Substitutions in a nanobody designed against a RelE/StbE toxin

The target is the RelE/StbE replicon stabilization toxin from Euryarchaeota.

Target sequence: MSYEVYMLPKAKKKLDKFPDSHRIKQKLEELENFPNVRNVVRISENIYRMRIGDYRALFKVYEETSVIVVVNVDVRGRIYKGL

Starting nanobody, numbered sequentially along the chain: QVQLQESGGGLVQAGGSLRLSCAASGTTLRRKPVGWYRQAPGKERELVASIFMFDLIKYADSVKGRFTISRDNAKNTVYLQMNSLKPEDTAVYYCAVQNPPGVRGESDVAYWGQGTQVTVSS

A model of the two together, with the target as the first chain:
């Protein structure tokens, strides 16, 4: 029914170090309601981006297993680094 | 009870190949991160390869281009294909099911396998 939201370990480590991490985490939890979430755009077949103030989160959606994996979180302009 | 059983280890000459298998019982590997680790005597365990979903794969730099991790959900098994083996690859190889971090959680290893010895002779 709802999605399980996980993070890649390196994305989680980055997120935990941001001063806004608590607010960003609250927004990322909304992904449990995917596709009924705001501020999300599709980048490619199963890759999406969420806007969170000055931050962006990249995530992949695995519909068969109802799993979302947040692969990166960063400020705008740096979010695609390492793709 | 969850059990991870590694197989396919052994003695091989440098330049050779081995395929390791990790079969799970008591849990499904379908949605779970699975990693292959190795430990040489007197050294710390190190991550060699991991597979989170089919297309979220990571390799240690020392094995890129030589090792391939894959998953067969029908057999509840994860594989490590090891090609162009070097003496430096000699170690006990372990599979592990990881608990990935959620938005608020920490990651850890949920289950370790028993290990399988790989010995690469020159």
């Amino acid at each position: 029914m709802s999605y399980e939201v996980y993070m890649l370990p390196k994305a989680k480590k980055k997120l935990d170090k941001f001063p806004d991490s608590h607010r960003i985490k609250q927004k990322l939890e909304e992904l449990e309601n995917f596709p009924n979430v705001r501020n999300v755009v599709r980048i490619s077949e199963n890759i999406y981006r969420m806007r969170i103030g000055d931050y962006r989160a990249l995530f992949k959606v695995y519909e068969e297993t109802s799993v979302i994996v947040v692969v990166n979180v960063d400020v705008r302009g740096r979010i695609y680094k390492g793709l | 009870q969850v059990q991870l059983q590694e197989s396919g280890g052994g003695l091989v000459q440098a330049g050779g190949s081995l395929r390791l298998s990790c079969a799970a019982s008591g849990t499904t590997l379908r949605r779970k991160p699975v990693g292959w680790y190795r430990q040489a005597p007197g050294k710390e365990r190190e991550l060699v390869a991991s597979i989170f979903m089919f297309d979220l794969i990571k390799y240690a730099d020392s094995v890129k281009g030589r090792f391939t991790i894959s998953r067969d959900n029908a057999k509840n098994t994860v594989y490590l294909q090891m090609n162009s083996l070097k003496p430096e690859d000699t170690a006990v190889y372990y599979c592990a099911v990881q608990n990935p971090p959620g938005v608020r959680g920490e990651s850890d290893v949920a289950y370790w396998g028993q290990g399988t010895q790989v010995t690469v002779s020159s």

All structures and effects described here are computed, and none has been confirmed by experiment.

The first mutant combines Arg30 to Ser in CDR1 with Met53 to Gly and Leu56 to Asn in CDR2. Arg30 rests on target Thr65, Met53 on target Tyr62 and Val67, and Leu56 on target Lys60, Tyr62 and Val69. Against the starting design, the combination is predicted to give a much poorer binder. No reliable pose emerges. Loss of hydrophobic cover over the target's strands is a plausible cause, though no single substitution can be blamed.

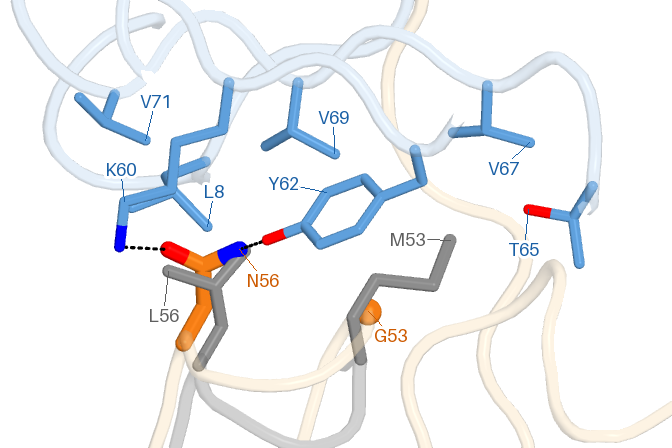
Leu56 to Asn and Met53 to Gly near target Lys60, Tyr62, Val67 and Val69, with old side chains gray, new ones orange and target residues blue. Each close-up shows one of several predicted models, with close polar atoms joined by dashes; the text goes by what most predictions agree on, which may be fewer bonds.

The next mutant carries only Met53 to Thr, replacing the side chain that lies against target Tyr62 and Val67. The binder is now predicted to engage the target far less readily, and it cannot be placed with confidence. Short, branched threonine probably cannot reach the surface that flexible methionine covers.

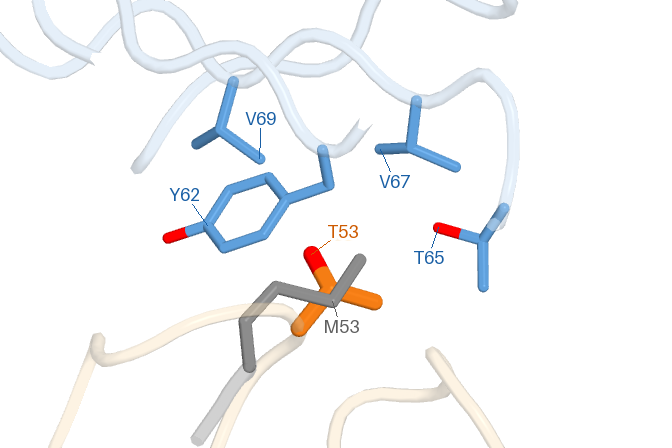
Met53 to Thr, overlaid on the earlier pose, beside target Tyr62 and Val67.

Val103 to Ala alters a CDR3 residue that sits against Lys25, Leu28 and Glu29 of a target helix. Modelled with the target, this mutant appears to be a much weaker binder. Its position is uncertain, but such a response to losing two methyl groups suggests that valine fills an important nonpolar recess.

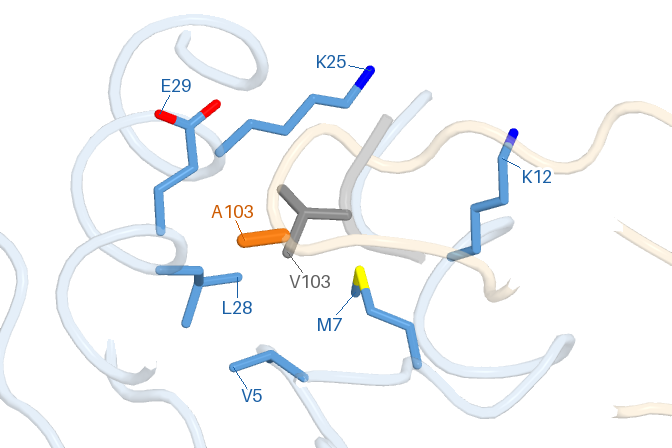
Val103 to Ala near target Lys25, Leu28 and Glu29.

Leu56 to Ile, Gly102 to Ala and Arg104 to Gly are made together. Leu56 lies on the target's strands, and in CDR3 Gly102 brushes target Val5, Tyr6, Met7 and Lys12, while Arg104 leans on target Lys25 and Glu29, forming a salt bridge with the latter. The set is predicted to weaken the interaction severely. The complex has no dependable arrangement. Altered branching at 56, crowding at 102 and the missing side chain at 104 could each contribute.

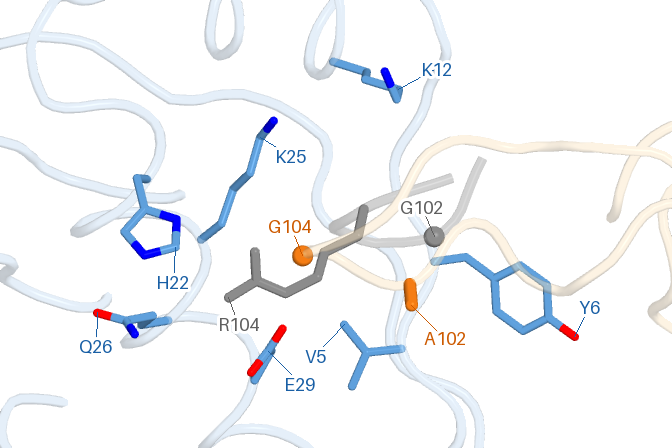
Arg104 to Gly and Gly102 to Ala near target Val5, Tyr6, Lys12, Lys25 and Glu29.

Arg104 to Asp reverses the charge of the binder residue paired with target Glu29. Against the working design, still the starting sequence, it is predicted to leave a far poorer binder. No trustworthy pose is found. A carboxylate close to Glu29 would probably replace attraction with repulsion.

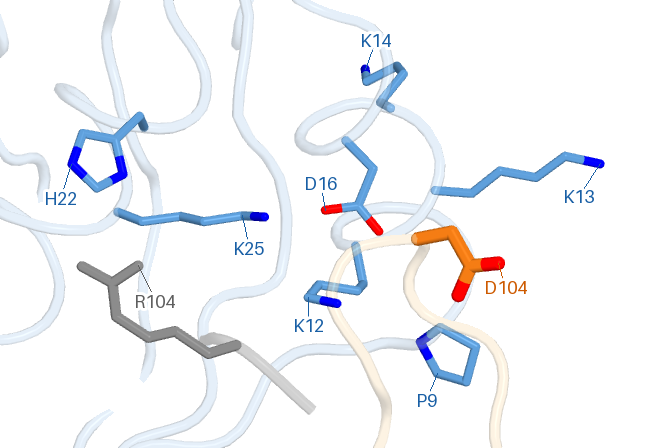
Arg104 to Asp, superimposed on the earlier pose, with target Lys12, His22 and Lys25 among the residues drawn.

Thr28 to Asp changes a CDR1 residue that has no consistent contact with the target. The binder is now predicted to bind much more readily, and this mutant becomes the working design. Asp28 also stays clear of the target, although binder Phe54 now settles against target Tyr62. The effect may be indirect, through loop shape or overall charge, and the contacts do not account for its size.

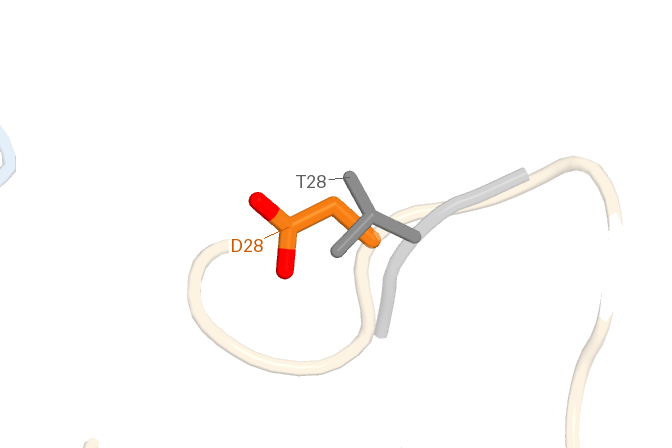
Thr28 to Asp, with no target residue close enough to be drawn.

Arg104 to Thr replaces the side chain that lies along target Lys25 and pairs with target Glu29. The modelled mutant is seemingly a weaker binder than the working design. Thr104 only grazes target Lys12, Lys25 and Glu29, and binder Leu56 loses its hold on target Tyr62. In this background, the remaining contacts apparently do not make up for the lost salt bridge and packing.

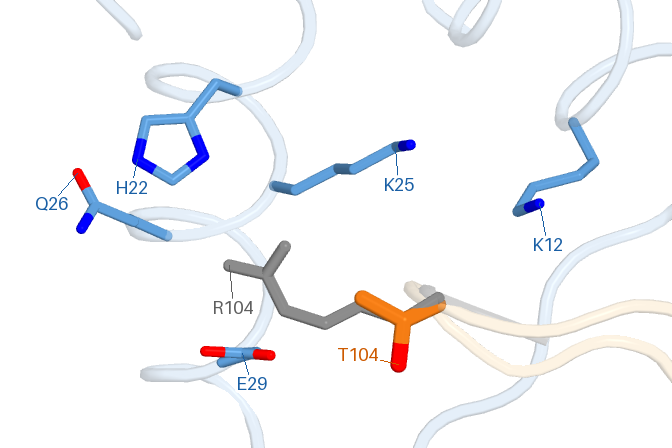
Arg104 to Thr near target Lys12, Lys25 and Glu29.

The next mutant joins Phe52 to Leu, Arg104 to Gln and Gly105 to Tyr. Phe52, in CDR2, contacts target Tyr6 and Val69, Arg104 pairs with target Glu29, and the Gly105 backbone hydrogen-bonds to target Lys12. Together the substitutions are predicted to weaken the interaction greatly. The binder cannot be positioned reliably. Losing an aromatic ring and a salt bridge at once may be responsible, but the individual effects cannot be separated.

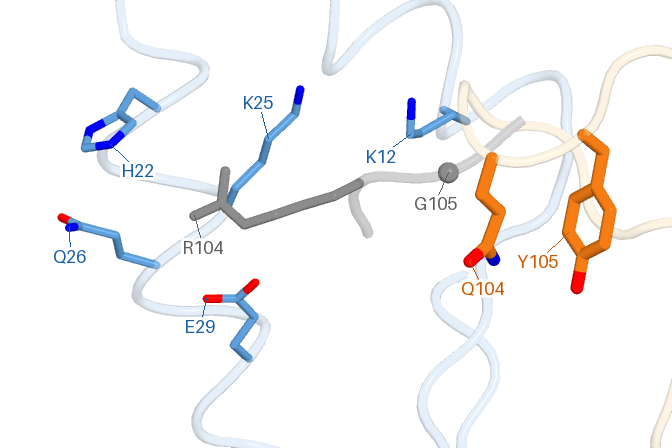
Arg104 to Gln and Gly105 to Tyr, overlaid on the earlier pose, near target Lys12, Lys25 and Glu29.

Glu106 to Asp shortens an acidic CDR3 residue that lies near the like charge of target Asp16. Against the working design, it is predicted to leave binding essentially unchanged, and it is not kept. Asp106 forms a salt bridge with target Lys12 but remains close to Asp16, so the new attraction may be too small to matter beside the continuing repulsion.

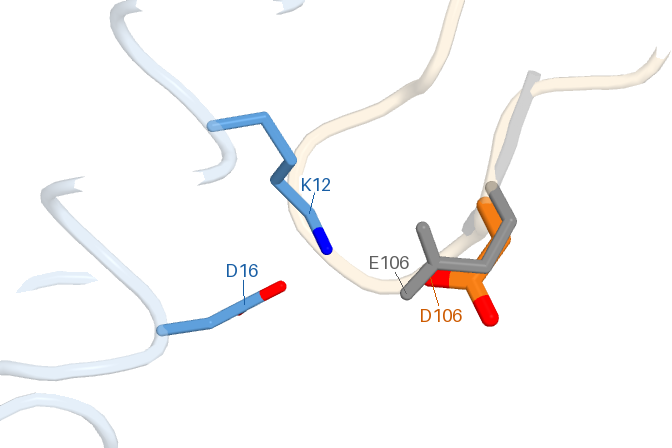
Glu106 to Asp beside target Lys12 and Asp16.

Pro33 to Leu alters a CDR1 position with no lasting target contact. The binder is now expected to bind more readily, and the substitution joins Asp28 in the working design. Leu33 lightly touches target Pro9 and binder Val103 gains contact with target Val5, while binder Arg31 gives up a hydrogen bond to the backbone of target Thr65. The longer nonpolar side chain, or release of proline's backbone constraint, may help the loops seat.

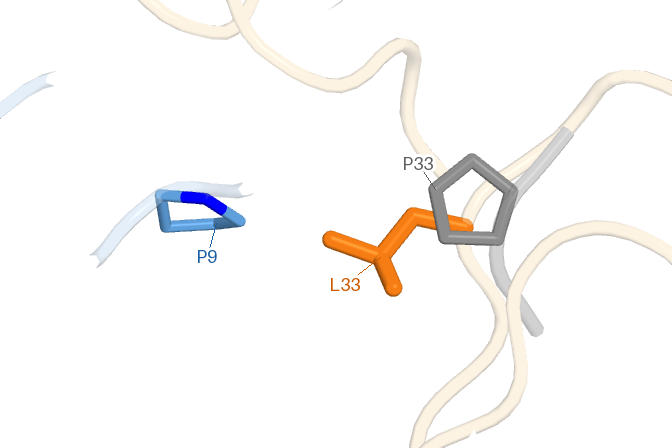
Pro33 to Leu beside target Pro9.

Arg104 to Thr is now made in the Leu33 background, where the arginine still contacts target Lys25 and bridges to target Glu29. In the modelled complex, this mutant is seemingly no different as a binder, and the working design stands. Thr104 rests on Lys25, and the backbone of binder Gly102 gains a hydrogen bond to target Lys12. That bond may compensate, and the contrast with the earlier Thr104 mutant suggests that the salt bridge's value depends on the surrounding sequence.

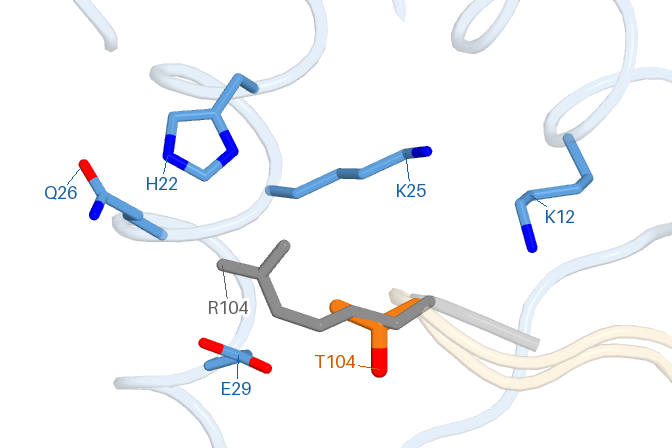
Arg104 to Thr in the Leu33 background, near target Lys12, Lys25 and Glu29.

Arg30 to Asn shortens a binder side chain that now only skims target Glu64 and Thr65. It is predicted to leave the strength of the interaction about the same and is not retained. Asn30 makes no regular contact, binder Arg31 comes away from Thr65, and the Gly102 bond to target Lys12 appears again. This edge of the interface probably contributes little.

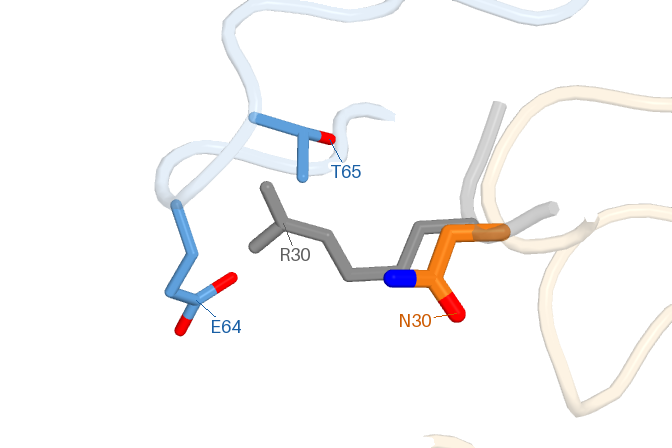
Arg30 to Asn near target Glu64 and Thr65.

Phe54 to Ser, Lys58 to Glu and Asn99 to Arg are combined. Phe54 lies against target Tyr62, Lys58, just past it along the chain, makes no stable contact, and Asn99 in CDR3 brushes target Tyr6. Against the working design, the set is predicted to give a comparable binder, and it is not carried forward. Ser54 only skims Tyr62, Glu58 grazes target Lys10, and Arg99 hydrogen-bonds to Tyr6. Binder Leu56 also reaches target Val71, Gly102 bonds to target Lys12, and Arg31 trades packing on target Thr65 for a bond to its backbone. Small gains and losses may cancel.

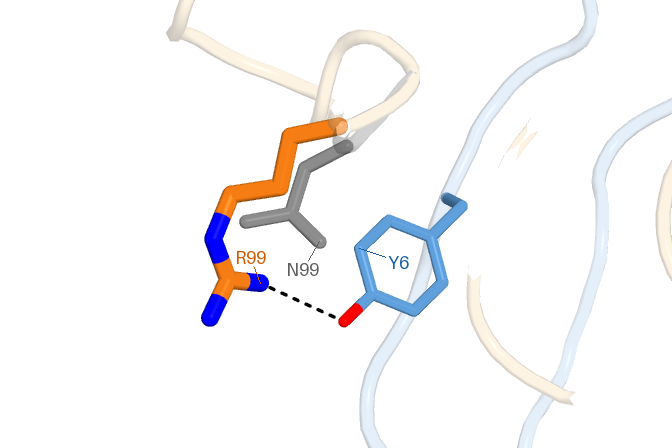
Asn99 to Arg beside target Tyr6.

Leu56 to Tyr enlarges a CDR2 residue now nestled among target Leu8, Lys60 and Val69. The binder is predicted to bind far less readily. Tyr56 keeps those neighbours, adds target Tyr62 and Val71, and hydrogen-bonds to Lys60. Binder Arg31 bonds to the backbone of target Thr65, while Phe54 loses contact with Tyr62. The added contacts do not explain the outcome, but the ring may be too bulky for a site that suits leucine.

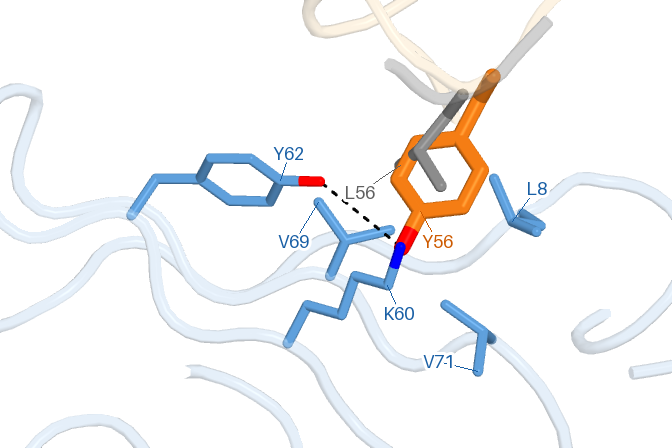
Leu56 to Tyr among target Leu8, Lys60, Tyr62, Val69 and Val71.

Arg104 to Thr, Gly105 to Tyr and Val109 to Thr all fall in CDR3. Arg104 contacts target Lys25 and Glu29, the Gly105 backbone bonds to target Lys12, and Val109 has no persistent contact. Modelled with the target, the mutant is seemingly a stronger binder, and all three substitutions enter the working design. Thr104 rests on Glu29, Tyr105 keeps the backbone bond, and Thr109 stays off the target. Binder Leu33 settles onto target Pro9, Gly102 bonds to Lys12, and Val103 exchanges target Val5 for Met7, while Arg31 leaves target Thr65. The loop may be better seated. Since Thr104 alone is neutral in this background, the gain probably involves one or both of its partners.

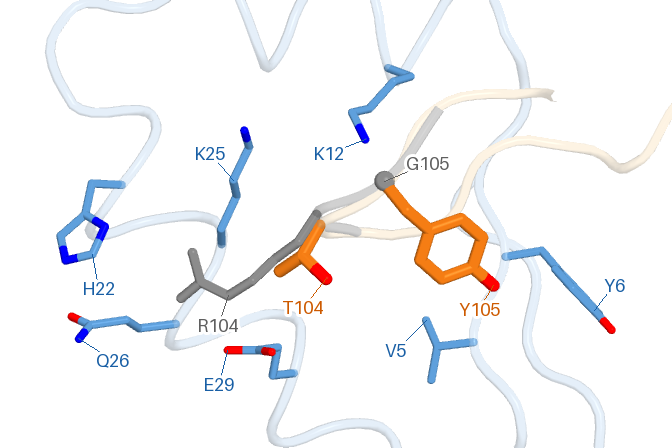
Arg104 to Thr and Gly105 to Tyr near target Lys12, Lys25 and Glu29.

Phe54 to Ile removes the binder ring that lies on target Tyr62. It is predicted to have little effect on the interaction and is not adopted. Ile54 has no sustained target contact, while binder Arg31 comes to rest on target Val67. Together with the Ser54 combination, this suggests that the ring is dispensable.

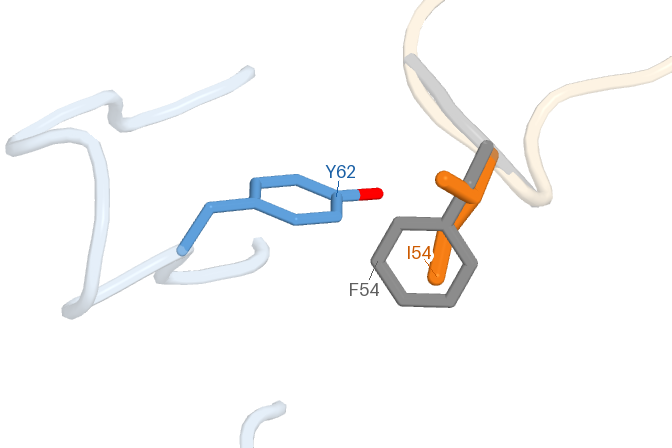
Phe54 to Ile beside target Tyr62.

Asp55 to Asn, Leu56 to Lys and Thr104 to Ile are made together. Asp55, in CDR2, forms a salt bridge with target Lys60 and both packs against and hydrogen-bonds to target Tyr62. Leu56 contacts target Leu8, Lys60 and Val69, and Thr104 contacts target Glu29. Against the working design, the combination is predicted to leave a much poorer binder. No convincing pose results. Removing an acid and adding a base beside Lys60 is probably unfavorable, although none of these substitutions is tested alone.

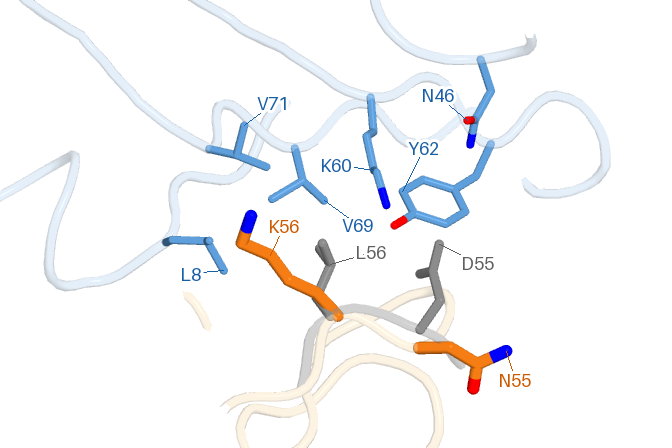
Leu56 to Lys and Asp55 to Asn, superimposed on the earlier pose, near target Leu8, Lys60, Tyr62 and Val69.

The best design overall carries Thr28 to Asp, Pro33 to Leu, Arg104 to Thr, Gly105 to Tyr and Val109 to Thr. It is predicted to bind far better than the starting nanobody, and its interface is modelled with confidence.

Final sequence: QVQLQESGGGLVQAGGSLRLSCAASGTDLRRKLVGWYRQAPGKERELVASIFMFDLIKYADSVKGRFTISRDNAKNTVYLQMNSLKPEDTAVYYCAVQNPPGVTYESDTAYWGQGTQVTVSS

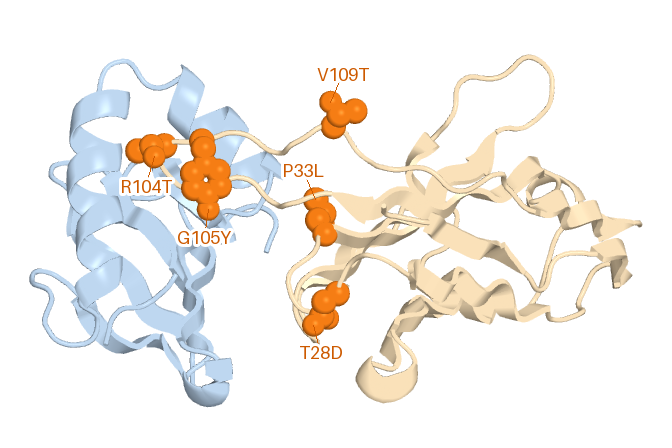
The final complex, with the target pale blue, the binder pale orange and the side chains that differ from the start as orange spheres.

For this target, the predictions favor a binder that covers the strands with CDR2 and fits CDR3 against the adjoining helices. In CDR2, they favor a long nonpolar side chain such as Met53 over target Tyr62 and Val67, and a moderately sized one, Leu56, among target Leu8, Lys60 and Val69. Aromatic Phe52 on target Tyr6 and Val69 and acidic Asp55 at target Lys60 also appear worth keeping, though each is changed only in combination. In CDR3, the favored arrangement has hydrophobic Val103 against target Met7, Lys25, Leu28 and Glu29. Pro100 rests on target Tyr6, Pro101 pairs its backbone with target Met7, and target Lys12 is held by the backbones of Gly102, Val103 and Tyr105 and a salt bridge from Glu106. Asp28 and Leu33 in CDR1 are favored despite little direct contact, while binder positions 30 and 54 appear tolerant, and 104 accepts threonine in the Leu33 background. The predictions argue against shortening binder residues 53 or 103, placing a bulky ring at 56, or putting an acid at 104 opposite target Glu29.